Reshaping a minibinder against ZapA

The binder covers a largely hydrophobic surface on the Escherichia coli cell division protein ZapA, formed by two helical stretches and the short loop between them, with polar and charged side chains scattered along it.

Target sequence: MNSENNKELLRELRLIARAHEEAAKVIAAAGRPELVIASAISLRITMEAIRVIQDQESEIATLKKQLNEKSAGQRSQQ

Starting binder, 77 residues: SNDEIRSFIKSQRLLLVIIGVLMTGPGDPEALERVLEAIKSASPDTKRGQLPFLEAIRDSGSESSEIVSKFIEAIES

Predicted starting complex, target first:
Amino acid sequence: MNSENNKELLRELRLIARAHEEAAKVIAAAGRPELVIASAISLRITMEAIRVIQDQESEIATLKKQLNEKSAGQRSQQ
Amino acid sequence: SNDEIRSFIKSQRLLLVIIGVLMTGPGDPEALERVLEAIKSASPDTKRGQLPFLEAIRDSGSESSEIVSKFIEAIES
């Protein structure tokens, strides 16, 4: 809902993505390809979730800019 | 939505723990027991999020397929 909440979600998602990247390396070195595939799919889905939140943040930034331009046009100062 | 993303985060944290135990195999039964308890106590959404990965591992002919079958049974019980 708010920008602070989205920053927390992005931080947690990025940690998960890094964990799957590292897990995939360790798993591949151990010769467990079926487990590598699980981490690779999970990484892709995690990156999609990051993209969704980033798109939401970009939309919010656009709306805030439009509102600020309306306030400036009314000669209103912060 | 954000609730779905929060549920996904919890599911992925559990999945990473599950993968870690599967890398160890039957050589650490205390770790297996702790993970089994974590699965049993997880929310229905978190349990459901595990199934596609666990089923893929079981069906791949993995040396871990017996352990994974126990995890699937815990989810479905």

Every structure and outcome here comes from computational prediction, and none is measured. Each variant is made from the working design, the best binder so far, and compared with it. All changes are in the binder.

1. S64, in binder helix 4, hydrogen-bonds to the target's loop residue R32. Does S64I help, hurt or make no difference? It is predicted to hurt. Isoleucine meets target L35 but has no hydroxyl to offer R32, and binder L22 and M23 also lose contacts with that arginine. The serine may help organize this corner of the interface.

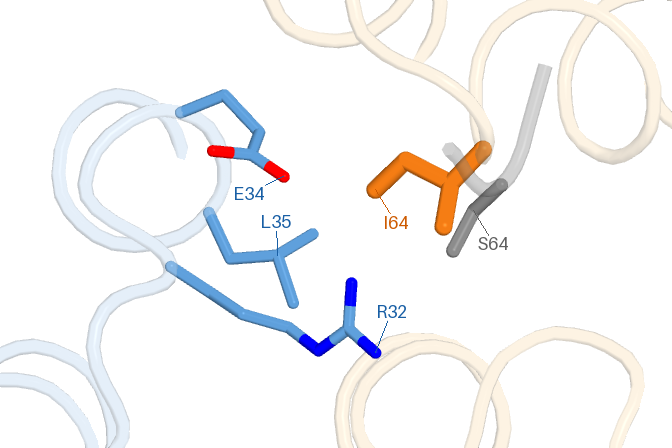
S64I beside target R32, E34 and L35, with the old side chain gray, the new one orange and target residues blue. Throughout, dashed lines are the polar contacts of just the one model drawn; the discussion ignores those that don't recur across predictions.

2. Q12, in binder helix 1, lies against target I16 and hydrogen-bonds to target H20 and S42. Is Q12T likely to hurt the interaction? Yes, the prediction is worse. Threonine keeps those partners, but nearby packing shifts: binder I9 leaves target E12 and binder L15 leaves target H20, while other contacts form. The shorter side chain may need a less favorable seating to reach its partners.

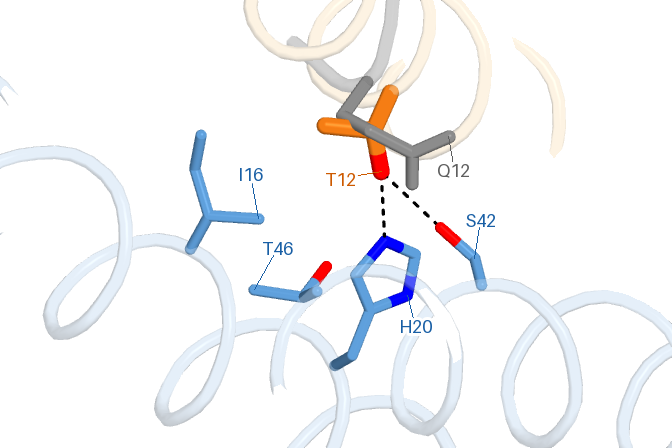
Q12T with target I16, H20, S42 and T46.

3. I9, in binder helix 1, rests on target E12, L13 and I16. Is I9L a gain in affinity? No, predicted affinity falls. Leucine still touches E12 and L13 but misses I16. Since the two side chains are the same size, the position of the branch probably matters.

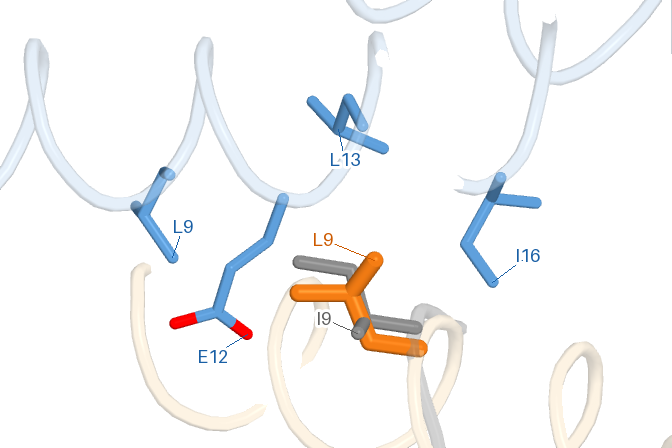
I9L with target L9, E12, L13 and I16.

4. M23, late in binder helix 1, fits against target I27, R32 and L35. Put plainly, does M23Y help or harm binding? It harms modelled binding. Tyrosine keeps I27 but trades R32 and L35 for target V26 and A30. A rigid ring seems less able than flexible methionine to follow the surface beside the loop.

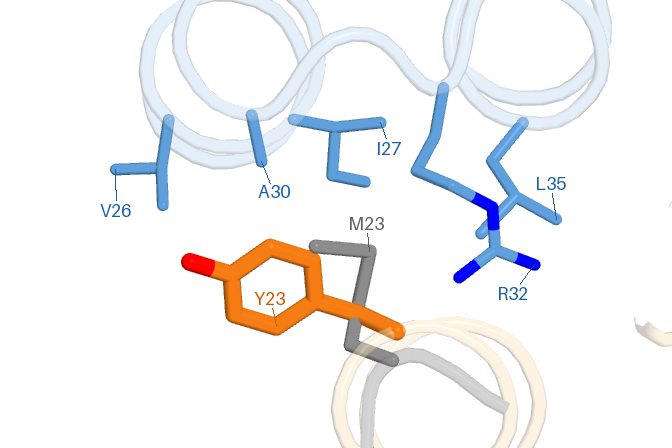
M23Y with target V26, I27, A30, R32 and L35.

5. Binder I19 in helix 1 touches target I27, binder I57 in helix 3 touches target L35, and the binder's loop residue S62 hydrogen-bonds to target R32 and E34. How does I19E+I57F+S62L rate: helpful, harmful or neutral? Very harmful, by prediction. No reliable bound arrangement emerges. A charge on a hydrophobic patch, extra bulk and a missing hydroxyl could each contribute.

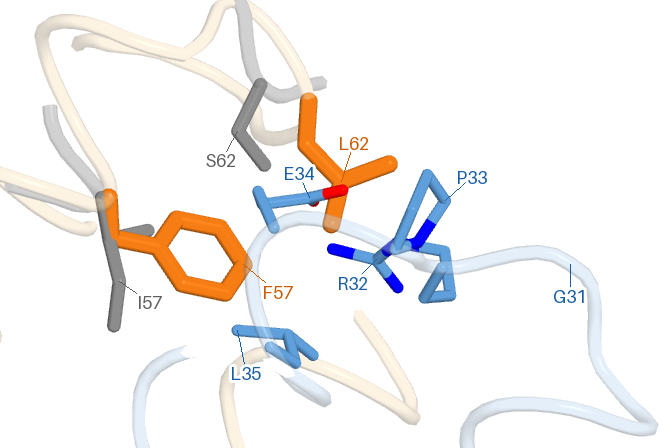
S62L and I57F, laid onto the earlier design's pose, with target R32, E34 and L35.

6. F8, in binder helix 1, covers target L13, I45 and T46, while binder M23 and I57 share target L35. Would F8A+M23A+I57F be expected to weaken the interaction? Yes, severely. The binder can no longer be placed with confidence. The alanines remove much hydrophobic surface and the new ring may crowd its site, but these effects cannot be separated.

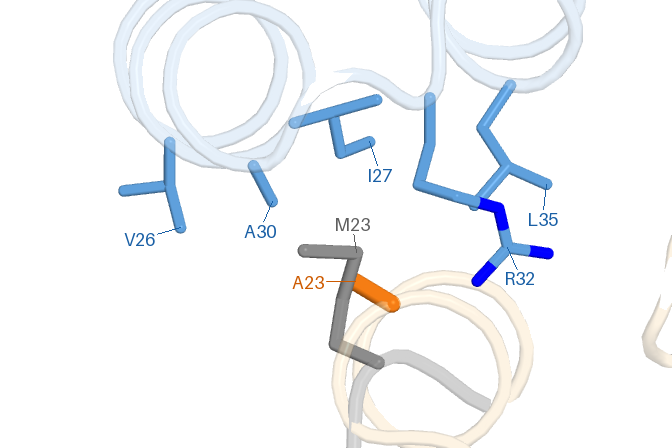
M23A with target V26, I27, A30, R32 and L35.

7. L16, in binder helix 1, sits over target A19 and H20. Does L16F raise affinity? Yes, predicted affinity improves, and L16F enters the working design. Phenylalanine has the same partners, and its flat ring plausibly covers them more fully. Elsewhere, binder I5 moves from target L9 to A49, binder L15 leaves target H20, and binder R13 gives up its salt bridge to target E12, which therefore seems dispensable.

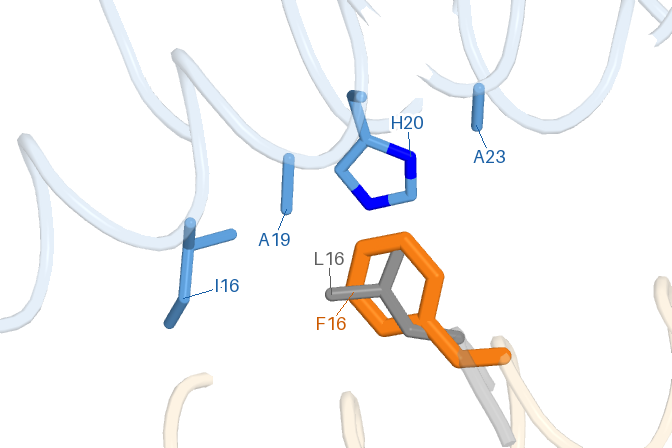
L16F with target I16, A19, H20 and A23.

8. Binder F8 bridges the target's helices through L13, I45 and T46. Is F8D good or bad for binding? Very bad, as computed. Aspartate only grazes I45. It likely leaves a gap where the ring was, and puts a charge in mostly nonpolar surroundings.

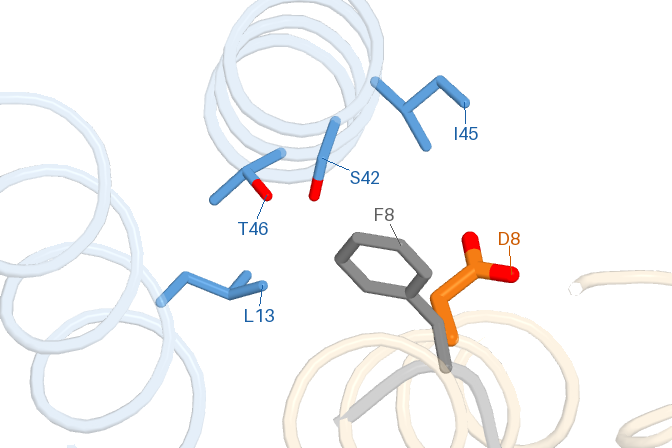
F8D with target L13, S42, I45 and T46.

9. Binder Q12 links target H20 and S42 through hydrogen bonds. Does Q12Y help, hurt or leave things as they are? It is predicted to hurt greatly, leaving no dependable model of the complex. The ring is probably too bulky here. With threonine also faring worse, the site appears to suit glutamine's reach and slim shape.

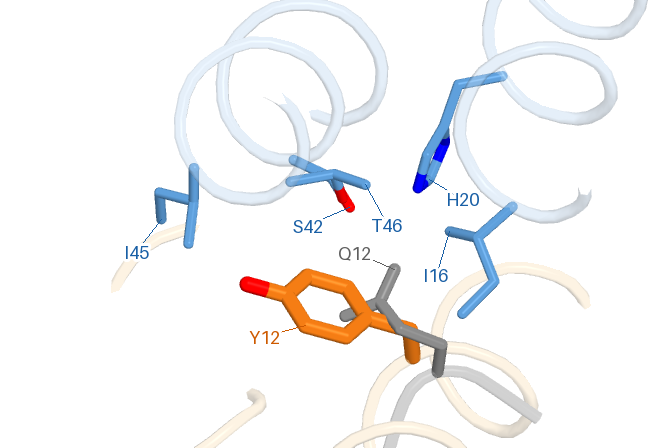
Q12Y with target I16, H20, S42, I45 and T46.

10. F53, in binder helix 3, lies along target A38, I41, S42 and I45. Binder F8 also meets I45, and binder M23 contacts target I27, R32 and L35. Is F8Q+M23E+F53L likely to damage the interaction? Yes, the predicted loss is large. Q8 merely brushes target I45, E23 keeps only target I27, and L53 only target I41. Packing thins at every changed site, so the blame may be shared.

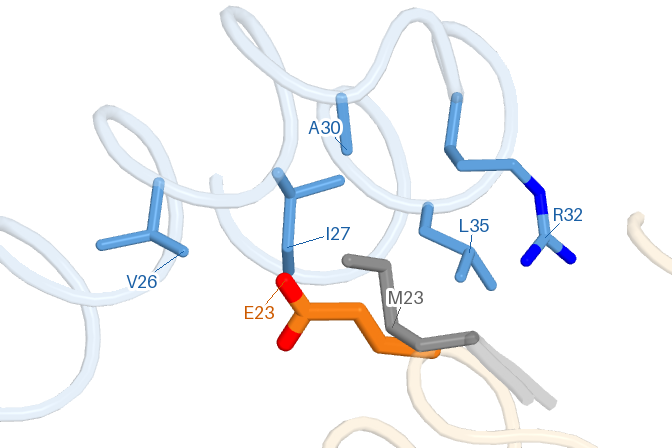
M23E with target V26, I27, A30, R32 and L35.

11. Binder F53 presents its ring to target A38, I41, S42 and I45. Is F53Y an affinity gain? Yes, computed affinity rises, and the working design now carries L16F+F53Y. Tyrosine stays on A38, I41 and S42 but leaves I45, while binder L15 regains target H20. No hydrogen bond to the target appears for the new hydroxyl, so the contacts do not clearly explain the gain.

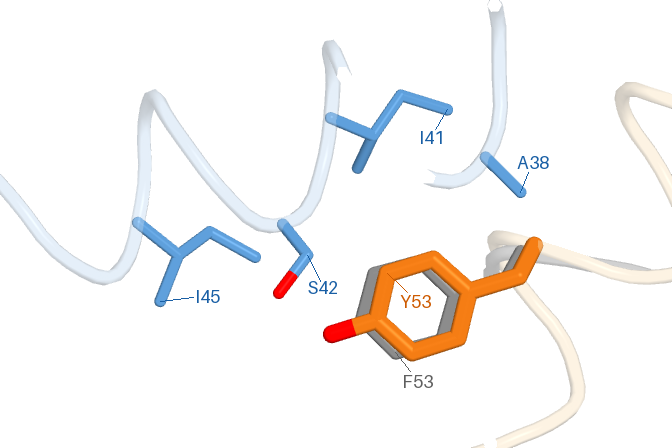
F53Y with target A38, I41, S42 and I45.

12. Binder F8 touches target L13, I45 and T46, binder L15 in helix 1 touches target H20, and the binder's loop residue E63 forms a salt bridge with target R32. Does F8W+L15V+E63D help or harm? It helps predicted binding, and all three changes join the working design. W8 lies against target S42 and I45 and hydrogen-bonds to target T46, while V15 hardly reaches the target and D63 has no lasting contact. Binder I5 gains target V52 and binder P52 gains target I45, though binder Q12 and Y53 lose target S42. Tryptophan's large ring and NH donor may outweigh the losses, but that change is not tested alone.

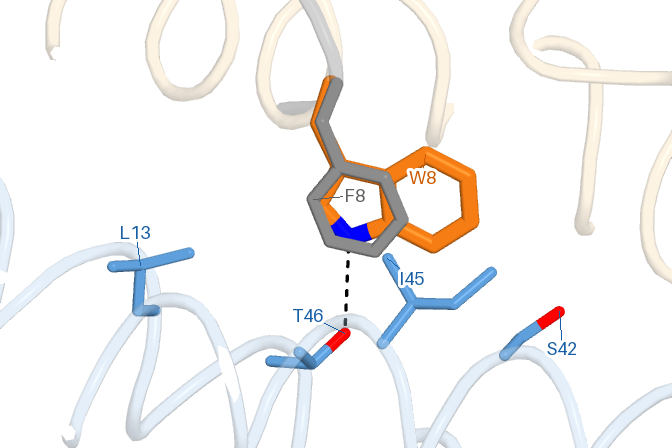
F8W with target L13, S42, I45 and T46.

13. I5, in binder helix 1, nestles among target L13, A49, V52 and I53. In helix 3, binder A56 and I57 meet target I37 and L35, respectively. Is I5R+A56M+I57L helpful, harmful or neutral? The prediction is strongly harmful, and the binder's position becomes uncertain. Arginine in a hydrophobic cluster is a plausible cause, though the reshaped helix 3 side chains may also fit poorly.

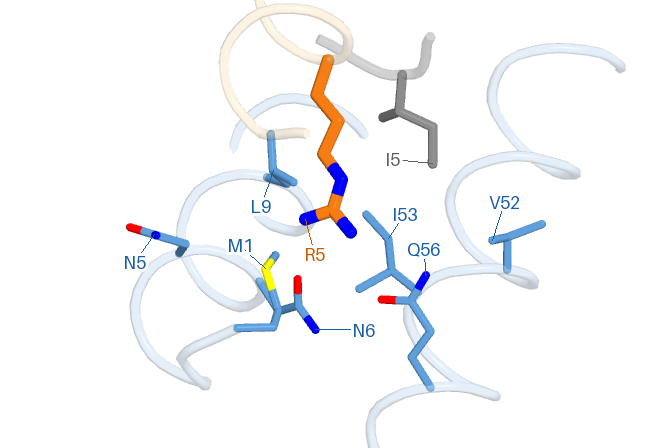
I5R, laid onto the earlier design's pose, with target L9, V52, I53 and Q56.

14. Binder F16 covers target A19 and H20. Should we expect F16D to hurt the interaction? Yes, badly. No convincing bound model results. Aspartate presumably gives up the ring's packing and is costly to pull away from water.

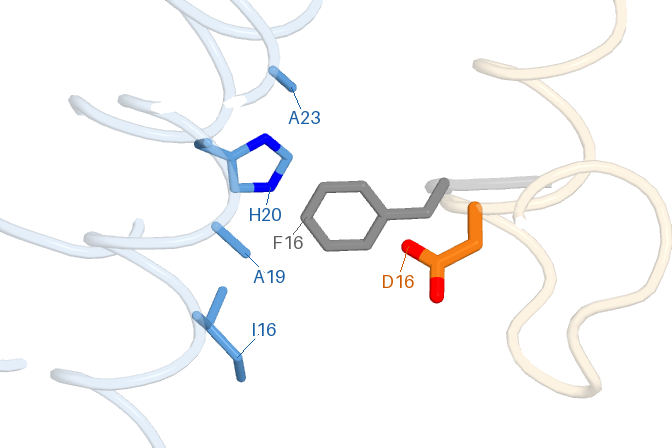
F16D, laid onto the earlier design's pose, with target I16, A19, H20 and A23.

15. Binder I57 leans on target L35. Does I57W increase affinity? No, expected affinity drops sharply, and the binder finds no clear placement. There is probably too little room for a large ring, which also fits the poor results of both variants containing I57F.

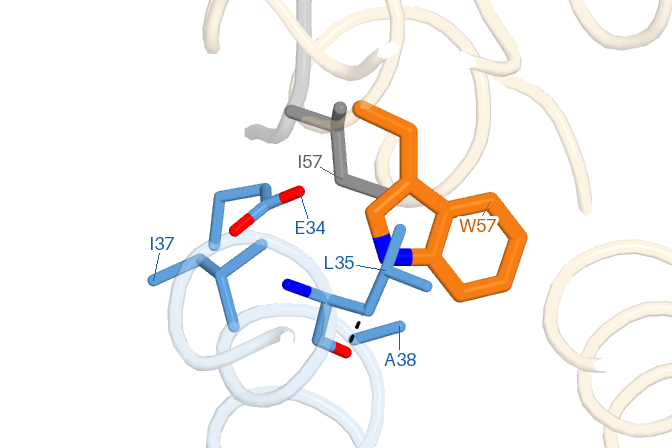
I57W with target E34, L35, I37 and A38.

16. Binder F16 contacts target A19 and H20, binder I19 contacts target I27 and A38, and binder P52 in helix 3 contacts target I45. In plain terms, does F16A+I19V+P52A help or harm? It greatly harms predicted binding, and the modelled complex is unreliable. Each change trims a nonpolar side chain, so lost packing is the likely cause, with each one's share unknown.

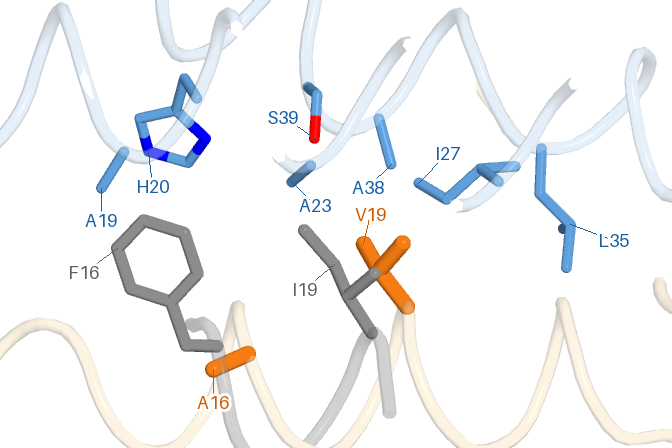
I19V and F16A, laid onto the earlier design's pose, with target A19, H20, I27 and A38.

17. Binder I9 still meets target E12, L13 and I16. Does I9V bring a gain in affinity? No, predicted affinity is about the same, and the working design keeps I9. Valine holds the same partners, and binder I5 and R6 pick up target L9. Unlike leucine, valine shares isoleucine's branch next to the backbone, which may be why it is tolerated.

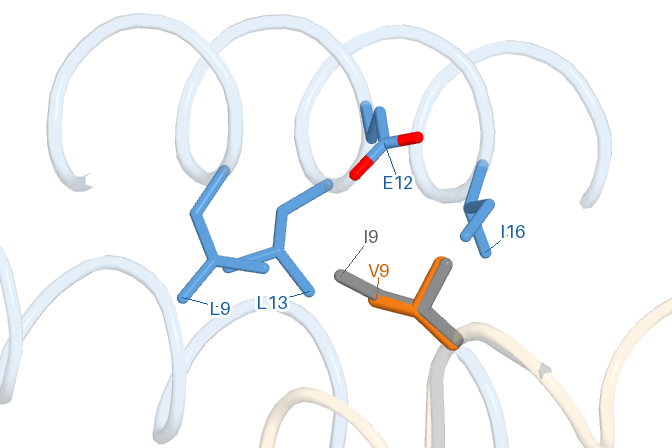
I9V with target L9, E12, L13 and I16.

18. R6, in binder helix 1, only skims target N5 and L9. Does R6Y help or harm binding? Neither, really, in the prediction, so R6 stays. Tyrosine makes no persistent contact with the target, suggesting that this edge position contributes little.

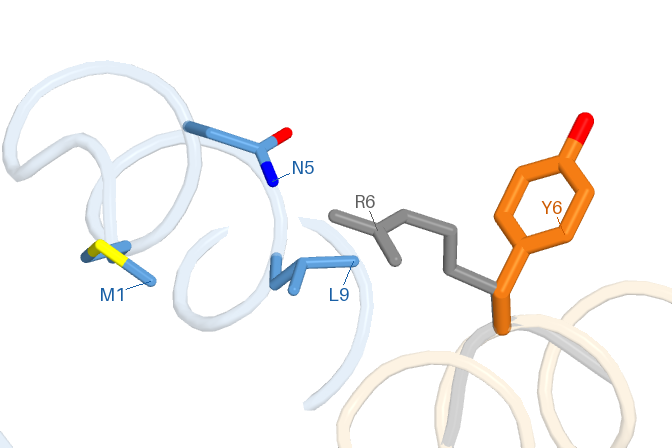
R6Y with target M1, N5 and L9.

The best design overall is variant 12, which carries F8W+L15V+L16F+F53Y+E63D. It is predicted to bind far better than the starting binder, and its interface is modelled with confidence.

Final binder: SNDEIRSWIKSQRLVFVIIGVLMTGPGDPEALERVLEAIKSASPDTKRGQLPYLEAIRDSGSDSSEIVSKFIEAIES

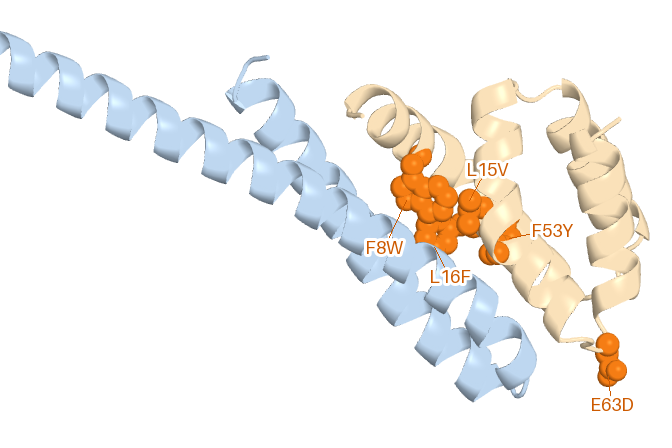
The whole final complex, with the target pale blue, the binder pale orange and side chains that differ from the start as orange spheres.

The predictions favor a binder whose first helix lays a mostly hydrophobic stripe along ZapA. Binder I5 fills the cluster around target V52 and I53, while I19 and the flexible M23 cover target I27. Large aromatic rings suit position 8, against target I45 and T46, and position 16, over target A19 and H20. Position 9 does best with isoleucine or valine, and position 12 with glutamine, hydrogen-bonded to target H20.

Beyond that helix, they favor tyrosine at binder position 53 beside target A38, isoleucine at 57 against target L35, and serine at 64 to hydrogen-bond to target R32. The starting salt bridges appear optional, and position 6 seems tolerant. The predictions argue against charges at the hydrophobic positions, especially 8 and 16, against bulky rings at 12, 23 and 57, and against shrinking several packing side chains at once.